The binder covers a mixed surface on a Nudix hydrolase domain-containing protein from Bacillaceae. Exposed aliphatic and aromatic side chains, contributed by several strands and a helix, lie among lysines and arginines, and a group of acidic residues completes the site. The binder is a 91-residue minibinder that meets this surface with its four strands, its first helix and several loops. All structures and changes in binding described here come from computation, not from experiment.

Target sequence: MIRQAVGAVVFQHSEFLLVHKVKISDIDGEYAMSKGEWDFPKGGVKHTDNDLESAILRELEEETGSTKFKVIKQFEDKICFCFPEELKMKIGYEEQETTMFYVEYIGDRIDLHPKDNEISQVQFFKIQDVLRVLSHDDTKKFFDGITQKMY

Starting binder sequence: MFIEAIEEVREYLKENYAPNVPKHVKLVSSKGGQIAIYKVPSEEFKSLNEDERKEYIKKVEKRVQEKFEKYPDVEIVVNQYEGELLVVIMR

Predicted structure:
């Protein structure tokens, strides 16, 4: 079974929105936050989502506090990874498939803020900085691929 | 909030399925997000054959998903592993 997720390459003018995600870990019965990782806004598709566009708009509001996003298109390429073997049998998913959208932010940047307590920052980056800042290689490969098609 | 959601799910499971649901959840950080896994030591589940277990899992999943629809940022899945009922909360 493949877990469905959505993500967004969010732009405004010529800059791209990233979120800094901190992870929760359990250490001796106490929850702790990790140092964090930069990523595009992403989240799992829920059974109550009407479609993938609705899912990404819900995720963007949950992570940034704003609804002022315009979905421009869905990318042809997806981001895919396999779960570790130990985890697959417990969660019932073998792989995750993330459908990516190109999304314009049409609001005022001052209105963007971390809303979810696992998001520590919301920030725009220039295109030349995005690859350096992204934490995951599969996401870097995806972004590099779409920018090569643009130029 | 993810921590708030998983704690409420645990209390619901204790009240409705097994009193001894462990307080310690296995938290797994993944590229796909946070995953919390509760073992639910249900004597009723353990007494069932495999076909009955499959139906039990479907009923529990539906019930828990409906109960926690108020948490729009989590996905709830119910499964079994090595004969134990698992409730998985994913974000």

Each mutant is made from, and compared with, the best design so far. The first changes Ser30 to Tyr in the binder's first strand and is computed to be favorable. Ser30 offers only a backbone hydrogen bond to target Lys23. The tyrosine keeps that bond, adds one to target Arg3 and lies against target Phe81 and Phe83. The gain probably comes from covering an aromatic patch that serine is too small to reach. Tyr30 is carried forward.

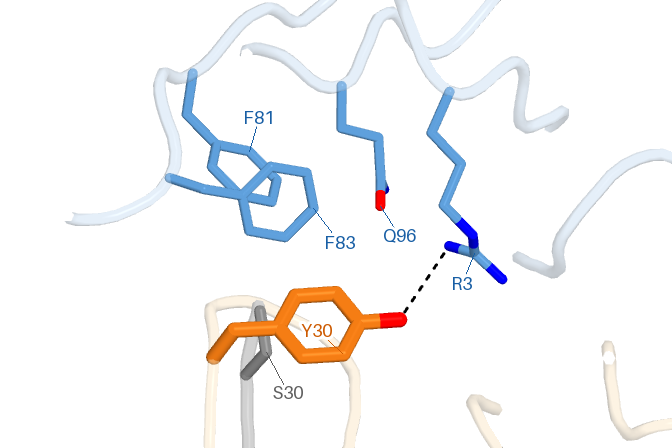
Ser30 to Tyr beside target Arg3, Phe81 and Phe83, with the old side chain in gray, the new one in orange and target residues in blue. Throughout, dashed lines are the polar contacts of just the one model drawn; the text follows the consensus of the predictions, so the two can differ.

A mutant combining Leu27 to Val, Gln65 to Leu, Glu75 to Trp and Tyr81 to Glu ranks lower. The shorter Val27 no longer reaches target Ile24, and Trp75 gives up a salt bridge with target Arg3 while meeting target Lys46. Glu81 exchanges packing against target Met89 and Lys90 for a salt bridge with that lysine, and position 65 remains peripheral. Any of these losses could contribute.

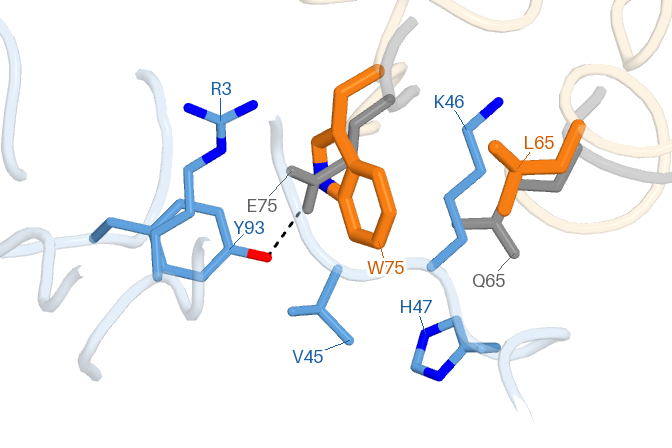
Glu75 to Trp and Gln65 to Leu, with target Arg3, Lys46, His47 and Tyr93.

Changing Gln34 to Met and Pro72 to Lys leaves the ranking essentially unchanged. In the second strand, Met34 stays against target Ile24 but cannot reproduce the glutamine's hydrogen bond to its backbone. The loop backbone at Lys72 bonds to target Arg58 as well as Lys46, so gains and losses may cancel.

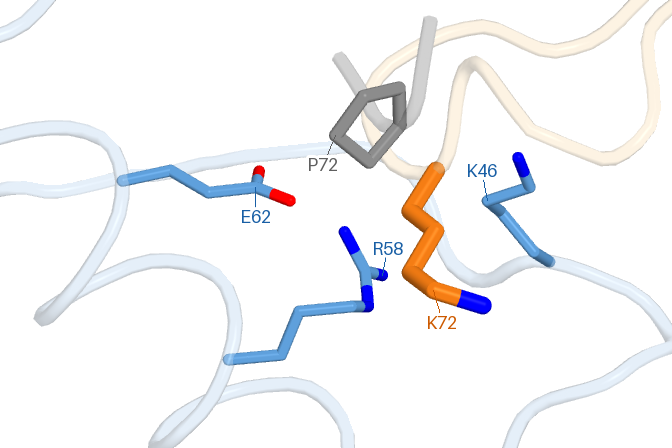
Pro72 to Lys, with target Lys46, Arg58 and Glu62.

Ile6 to Leu with Tyr81 to Val is computed to be neutral. Leu6, in the first helix, settles against target Tyr31, and Val81, in the third strand, touches target Met89 and Lys90 as the tyrosine does. Position 81 therefore seems not to require an aromatic ring.

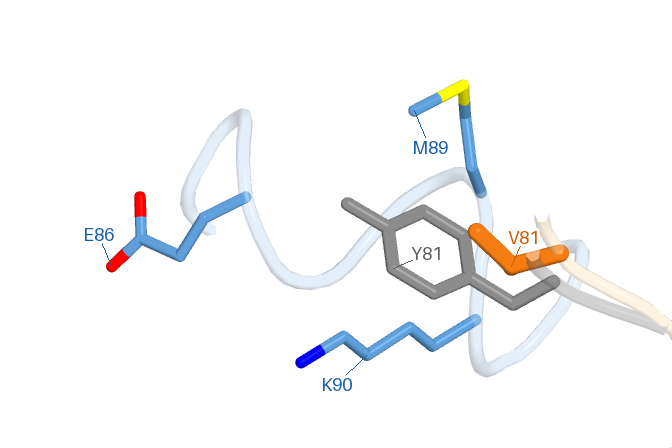
Tyr81 to Val, with target Glu86, Met89 and Lys90.

The pairing of Ser29 to Tyr and Gln34 to Leu scores about level with the best design so far. Leu34 largely withdraws from the target, while Tyr29 takes over the glutamine's role, contacting target Lys23 and Ile24 and bonding to the backbone of the latter. The same interactions appear simply to move to a neighboring strand.

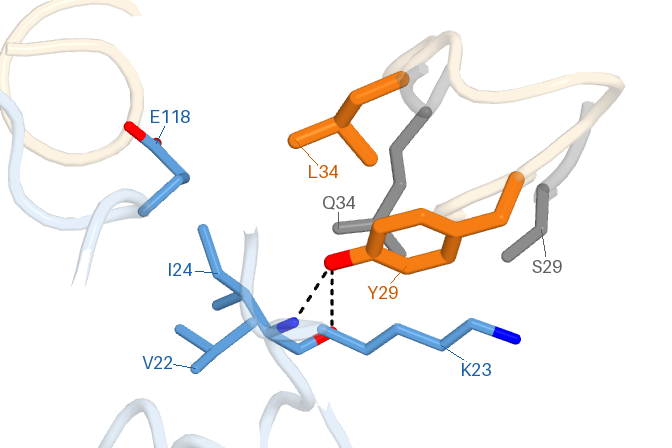
Ser29 to Tyr and Gln34 to Leu, with target Lys23, Ile24 and Glu118.

Together, Lys31 to His, Asp73 to Arg, Glu75 to Gln and Arg91 to Tyr are expected to leave affinity much as it is. Asp73 sits near the like charges of target Asp116 and Glu118, whereas Arg73 forms salt bridges with target Glu59, Glu63 and Asp116. However, binder positions 31, 75 and 91 exchange their salt bridges, with target Asp138, Arg3 and Glu118 respectively, for hydrogen bonds. Better charge matching in one loop may be offset elsewhere.

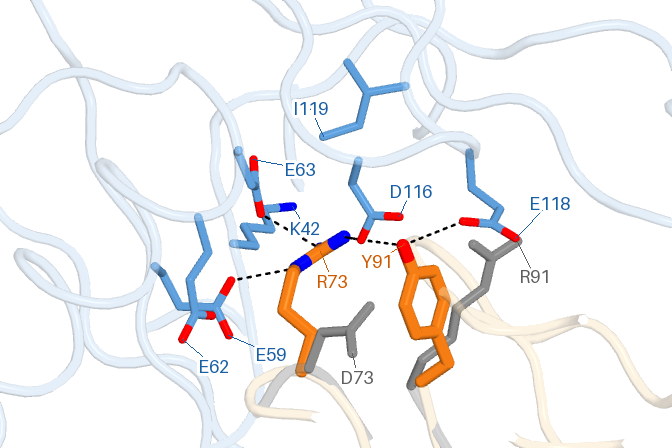
Asp73 to Arg and Arg91 to Tyr, with target Glu59, Glu63, Asp116 and Glu118.

The single mutation Val88 to Glu, in the fourth strand, underperforms in silico. Both side chains rest on target Ile91, but glutamate brings a charge to a nonpolar contact and probably pays a cost for shedding water. Binder Ile37 also loses its contact with target Lys90.

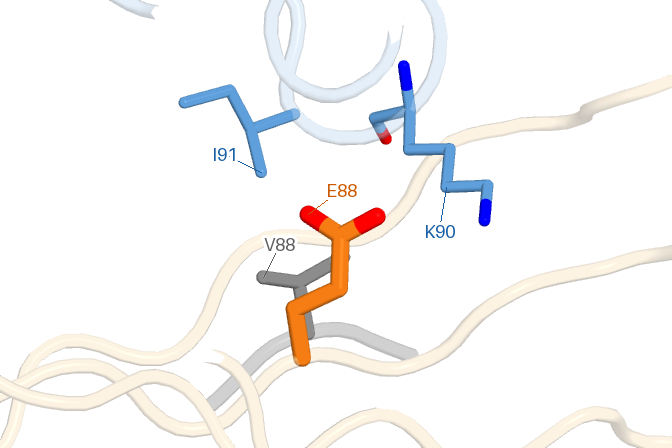
Val88 to Glu, with target Lys90 and Ile91.

With Ile3 to Leu, Glu7 to Lys, His24 to Asn and Leu27 to Val, the design holds about the same rank. In the first helix, Lys7 gains contact with target Tyr31, and Leu3 trades target Ile24 for a backbone hydrogen bond to target Glu118. Asn24 loses the histidine's bond to target Asp26, and Val27 only grazes target Ile24 and Tyr31. The new helix contacts may compensate for this looser fit.

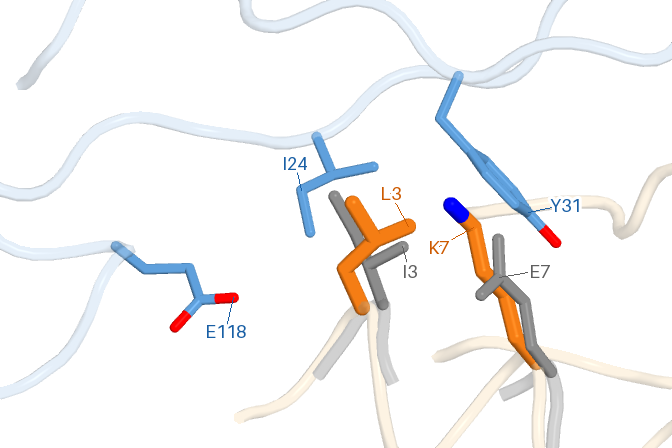
Ile3 to Leu and Glu7 to Lys, with target Ile24, Tyr31 and Glu118.

Leu27 to Asp with Ile35 to Leu is expected to reduce affinity. Leu35 preserves the packing against target Leu87 and Ile91, but Asp27 abandons target Ile24 and Tyr31. The aspartate is the likelier cause, since a short, charged side chain is a poor partner for a hydrophobic patch, although the two mutations are not tested separately.

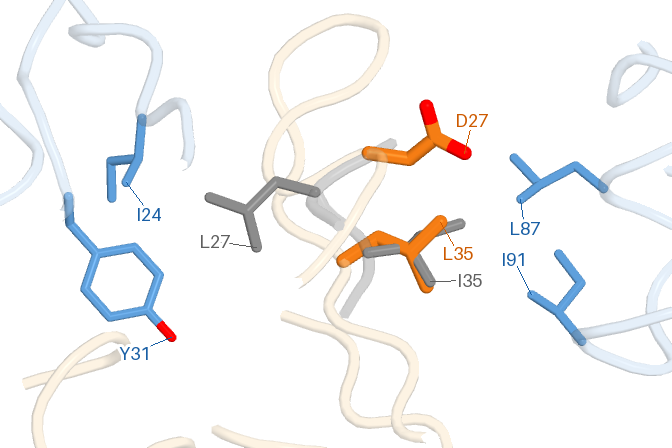
Ile35 to Leu and Leu27 to Asp, with target Ile24, Tyr31, Leu87 and Ile91.

A mutant carrying Leu27 to Arg, Tyr30 to Leu, Tyr71 to His and Asn79 to Tyr scores far below the best design so far. It cannot be placed reliably on the target, so its contacts are unknown. Of the replaced residues, Leu27 covers target Ile24 and Tyr31, Tyr30 covers target Phe81 and Phe83, Asn79 bonds to the backbone of target Lys90, and Tyr71 has no consistent partner. Disturbing both hydrophobic patches at once is a plausible explanation.

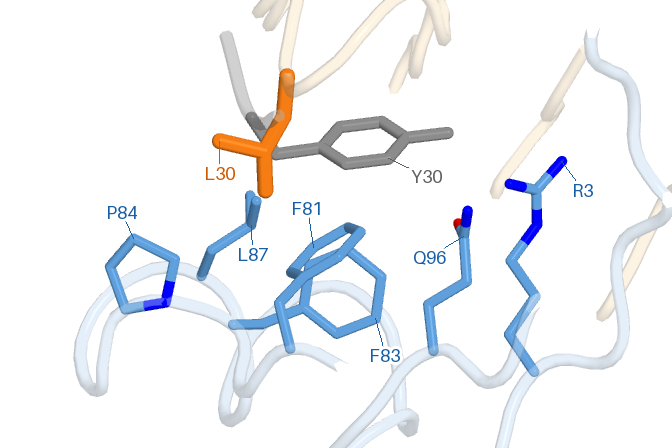
Tyr30 to Leu, with target Arg3, Phe81, Phe83 and Pro84.

The combination of Phe2 to Asp, Lys31 to Met, Gln34 to Met and Asn79 to Arg is computed to be strongly unfavorable. Asp2 and Met34 both leave target Ile24, contacting target Asn117 and Glu118 respectively. Met31 stays on target Phe81 but cannot form the salt bridge with target Asp138, and Arg79 lies along target Ile91 and Gly92. Uncovering the target's Ile24 may matter, but no single mutation can be blamed.

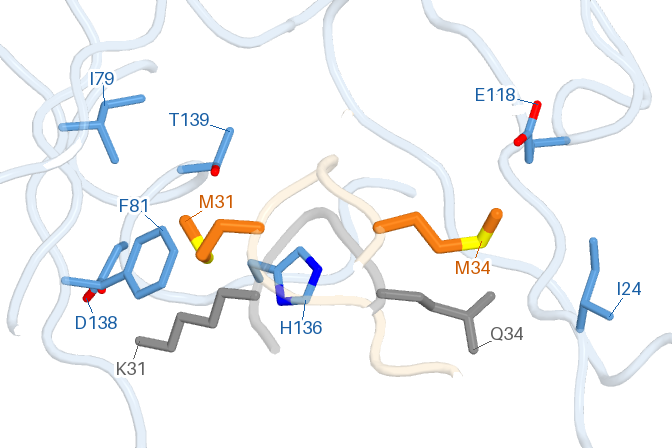
Lys31 to Met and Gln34 to Met, with target Ile24, Phe81, Glu118 and Asp138.

Mutating Gly32 to Gln, Val74 to His, Gln80 to Trp and Met90 to Leu makes little difference in silico. Gln32 reaches target Lys42, whereas His74 loses a backbone hydrogen bond to target Lys46, and Leu90 keeps target Arg3 but releases target Tyr93. Position 80 hardly engages the target in either form. These look like small, offsetting changes.

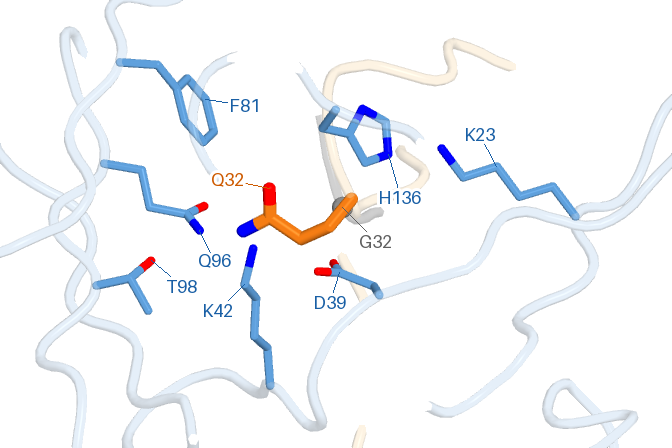
Gly32 to Gln, with target Lys23, Lys42, Phe81 and His136.

The double mutant Val25 to Pro and Lys26 to Glu ranks higher. In the loop before the first strand, Pro25 rests on target Tyr31, which the valine only brushes. Lys26 has no stable partner, while Glu26 forms a salt bridge with target Lys90. Closer packing, a stiffer loop and charge complementarity could each help. Binder Tyr30 loses its bonds to target Arg3 and Lys23, and binder Lys31 its salt bridge with target Asp138, which suggests these are dispensable. Both mutations are carried forward with Tyr30.

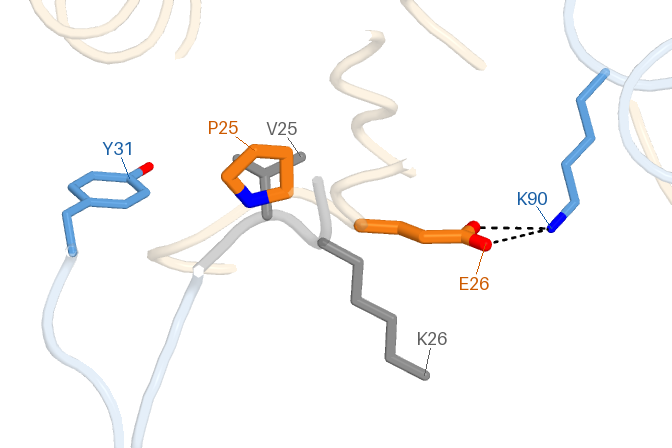
Val25 to Pro and Lys26 to Glu, with target Tyr31 and Lys90.

On this background, Phe2 to Met, Pro25 to Ala, Lys31 to Arg and Pro72 to Lys are jointly computed to be neutral. Met2 retains contact with target Ile24, and Lys72 retains the backbone bond to target Lys46. Ala25 replaces packing against target Tyr31 with a backbone hydrogen bond, and Arg31 restores the salt bridge with target Asp138. The interface seems largely conserved.

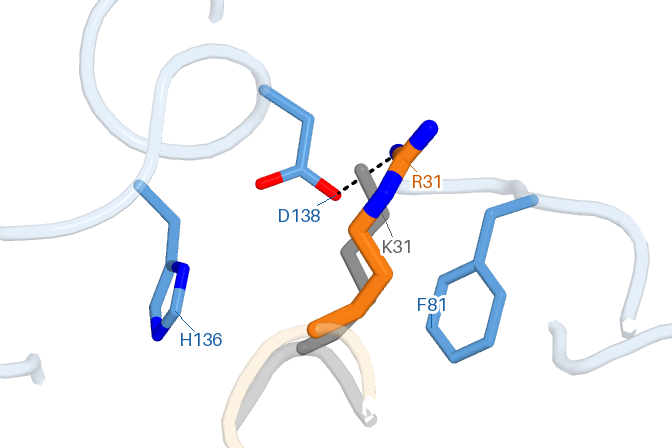
Lys31 to Arg, with target Phe81, His136 and Asp138.

Asp73 to Arg with Glu75 to Val scores on a par with the best design so far. Arg73 again replaces a like-charge approach to target Asp116 with salt bridges to target Glu59, Glu63 and Asp116, though it comes close to target Lys21. Val75 touches target Gly44 but forfeits the glutamate's interactions with target Arg3 and Tyr93. A gain at one position may mask a loss at the other.

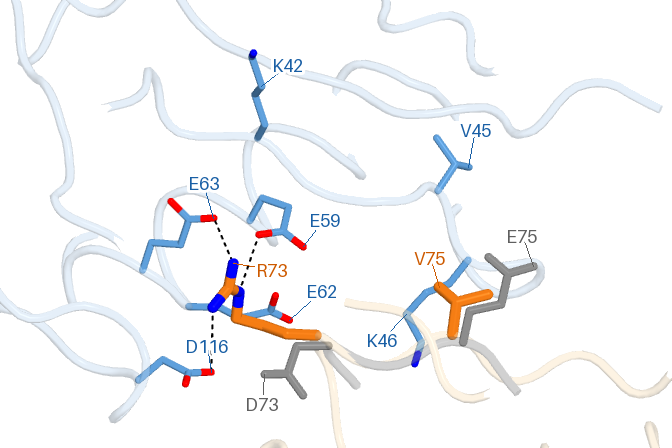
Asp73 to Arg and Glu75 to Val, with target Glu59, Glu62, Glu63 and Asp116.

Val88 to Phe, on its own, is computed to be unfavorable. The ring keeps contact with target Ile91 and extends to target Lys90, but binder Val28 separates from target Leu87 and the hydrogen bonds of binder Tyr30 rearrange. The extra bulk may disturb the way the sheet sits on the target helix.

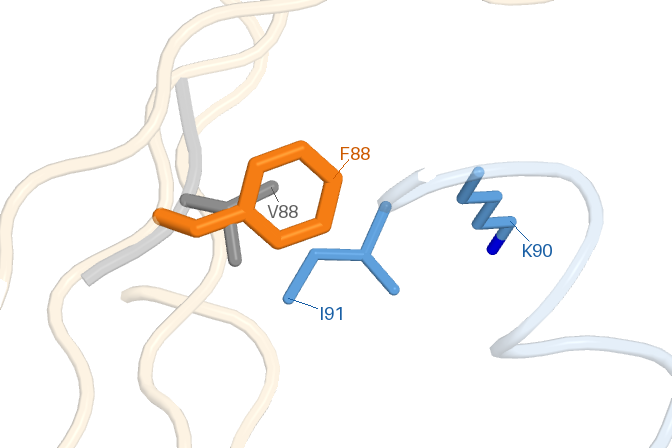
Val88 to Phe, with target Lys90 and Ile91.

A mutant with Glu26 to Leu, Gly33 to Val, Gln34 to Met and Asp73 to Asn is expected to enhance affinity. Asn73 removes a negative charge near target Asp116, bonds to target Arg58 and lies against target Glu62. Met34 contacts target Ile24 and Glu118, without the glutamine's hydrogen bond. Leu26 gives up the salt bridge with target Lys90, and Val33 a backbone bond to target Lys23. Relief of repulsion at position 73 is a reasonable explanation, but it is not isolated. All four mutations are carried forward.

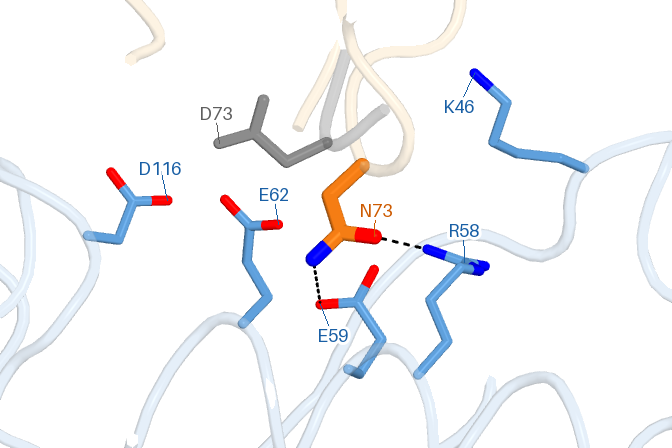
Asp73 to Asn, with target Arg58, Glu62 and Asp116.

Lys31 to Arg with Tyr81 to Lys ranks lower. Arg31 stays on target Phe81 and gains a hydrogen bond to target His136 and a salt bridge with target Asp138, but it approaches target Lys42. Lys81 loses target Met89 and places a positive charge beside target Lys90. Because Arg31 appears earlier in a neutral mutant, Lys81 is the more probable cause.

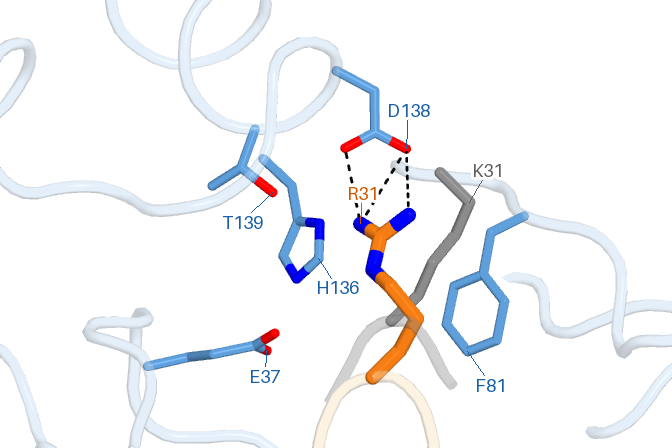
Lys31 to Arg, with target Phe81, His136, Asp138 and Thr139.

The best design overall carries Val25 to Pro, Lys26 to Leu, Ser30 to Tyr, Gly33 to Val, Gln34 to Met and Asp73 to Asn. It ranks far higher than the starting design, and its interface is predicted with confidence.

Final binder sequence: MFIEAIEEVREYLKENYAPNVPKHPLLVSYKGVMIAIYKVPSEEFKSLNEDERKEYIKKVEKRVQEKFEKYPNVEIVVNQYEGELLVVIMR

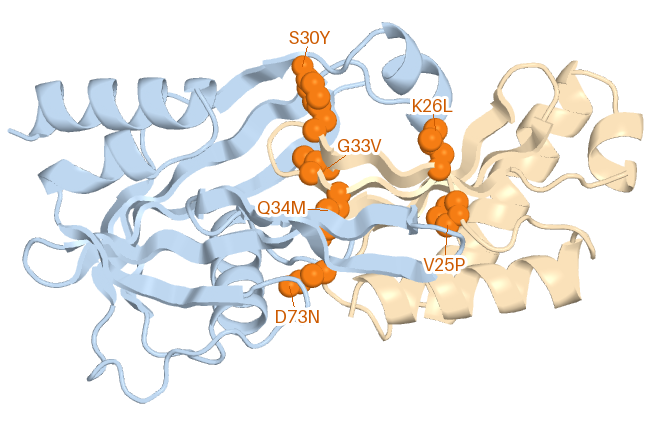
The final complex, with the target in pale blue, the binder in pale orange and side chains that differ from the start as orange spheres.

The predictions favor a binder that covers three nonpolar patches. Target Phe81 and Phe83 suit an aromatic residue at binder position 30, where tyrosine is the only mutation computed to be favorable on its own. Target Ile24 and Tyr31 are covered by the binder's hydrophobic Phe2, Ile3, Pro25, Leu27 and Met34. The target helix from Leu87 to Ile91 is met by binder Val28, Ile35, Tyr81 and Val88. Position 88 does best with a small nonpolar side chain, and position 81 appears to accept either tyrosine or valine.

Around these patches, the favored design places a neutral polar residue at position 73, near the target's acidic residues, and keeps Glu75 against target Arg3 and Tyr93, although the evidence for both comes from combined mutations. The predictions argue against glutamate or a bulky ring at binder position 88 and, less directly, against aspartate at position 2 and charged residues at positions 27 and 81. Added salt bridges do not reliably raise the ranking, so the predictions favor keeping the nonpolar patches closely covered and avoiding like charges at their edges.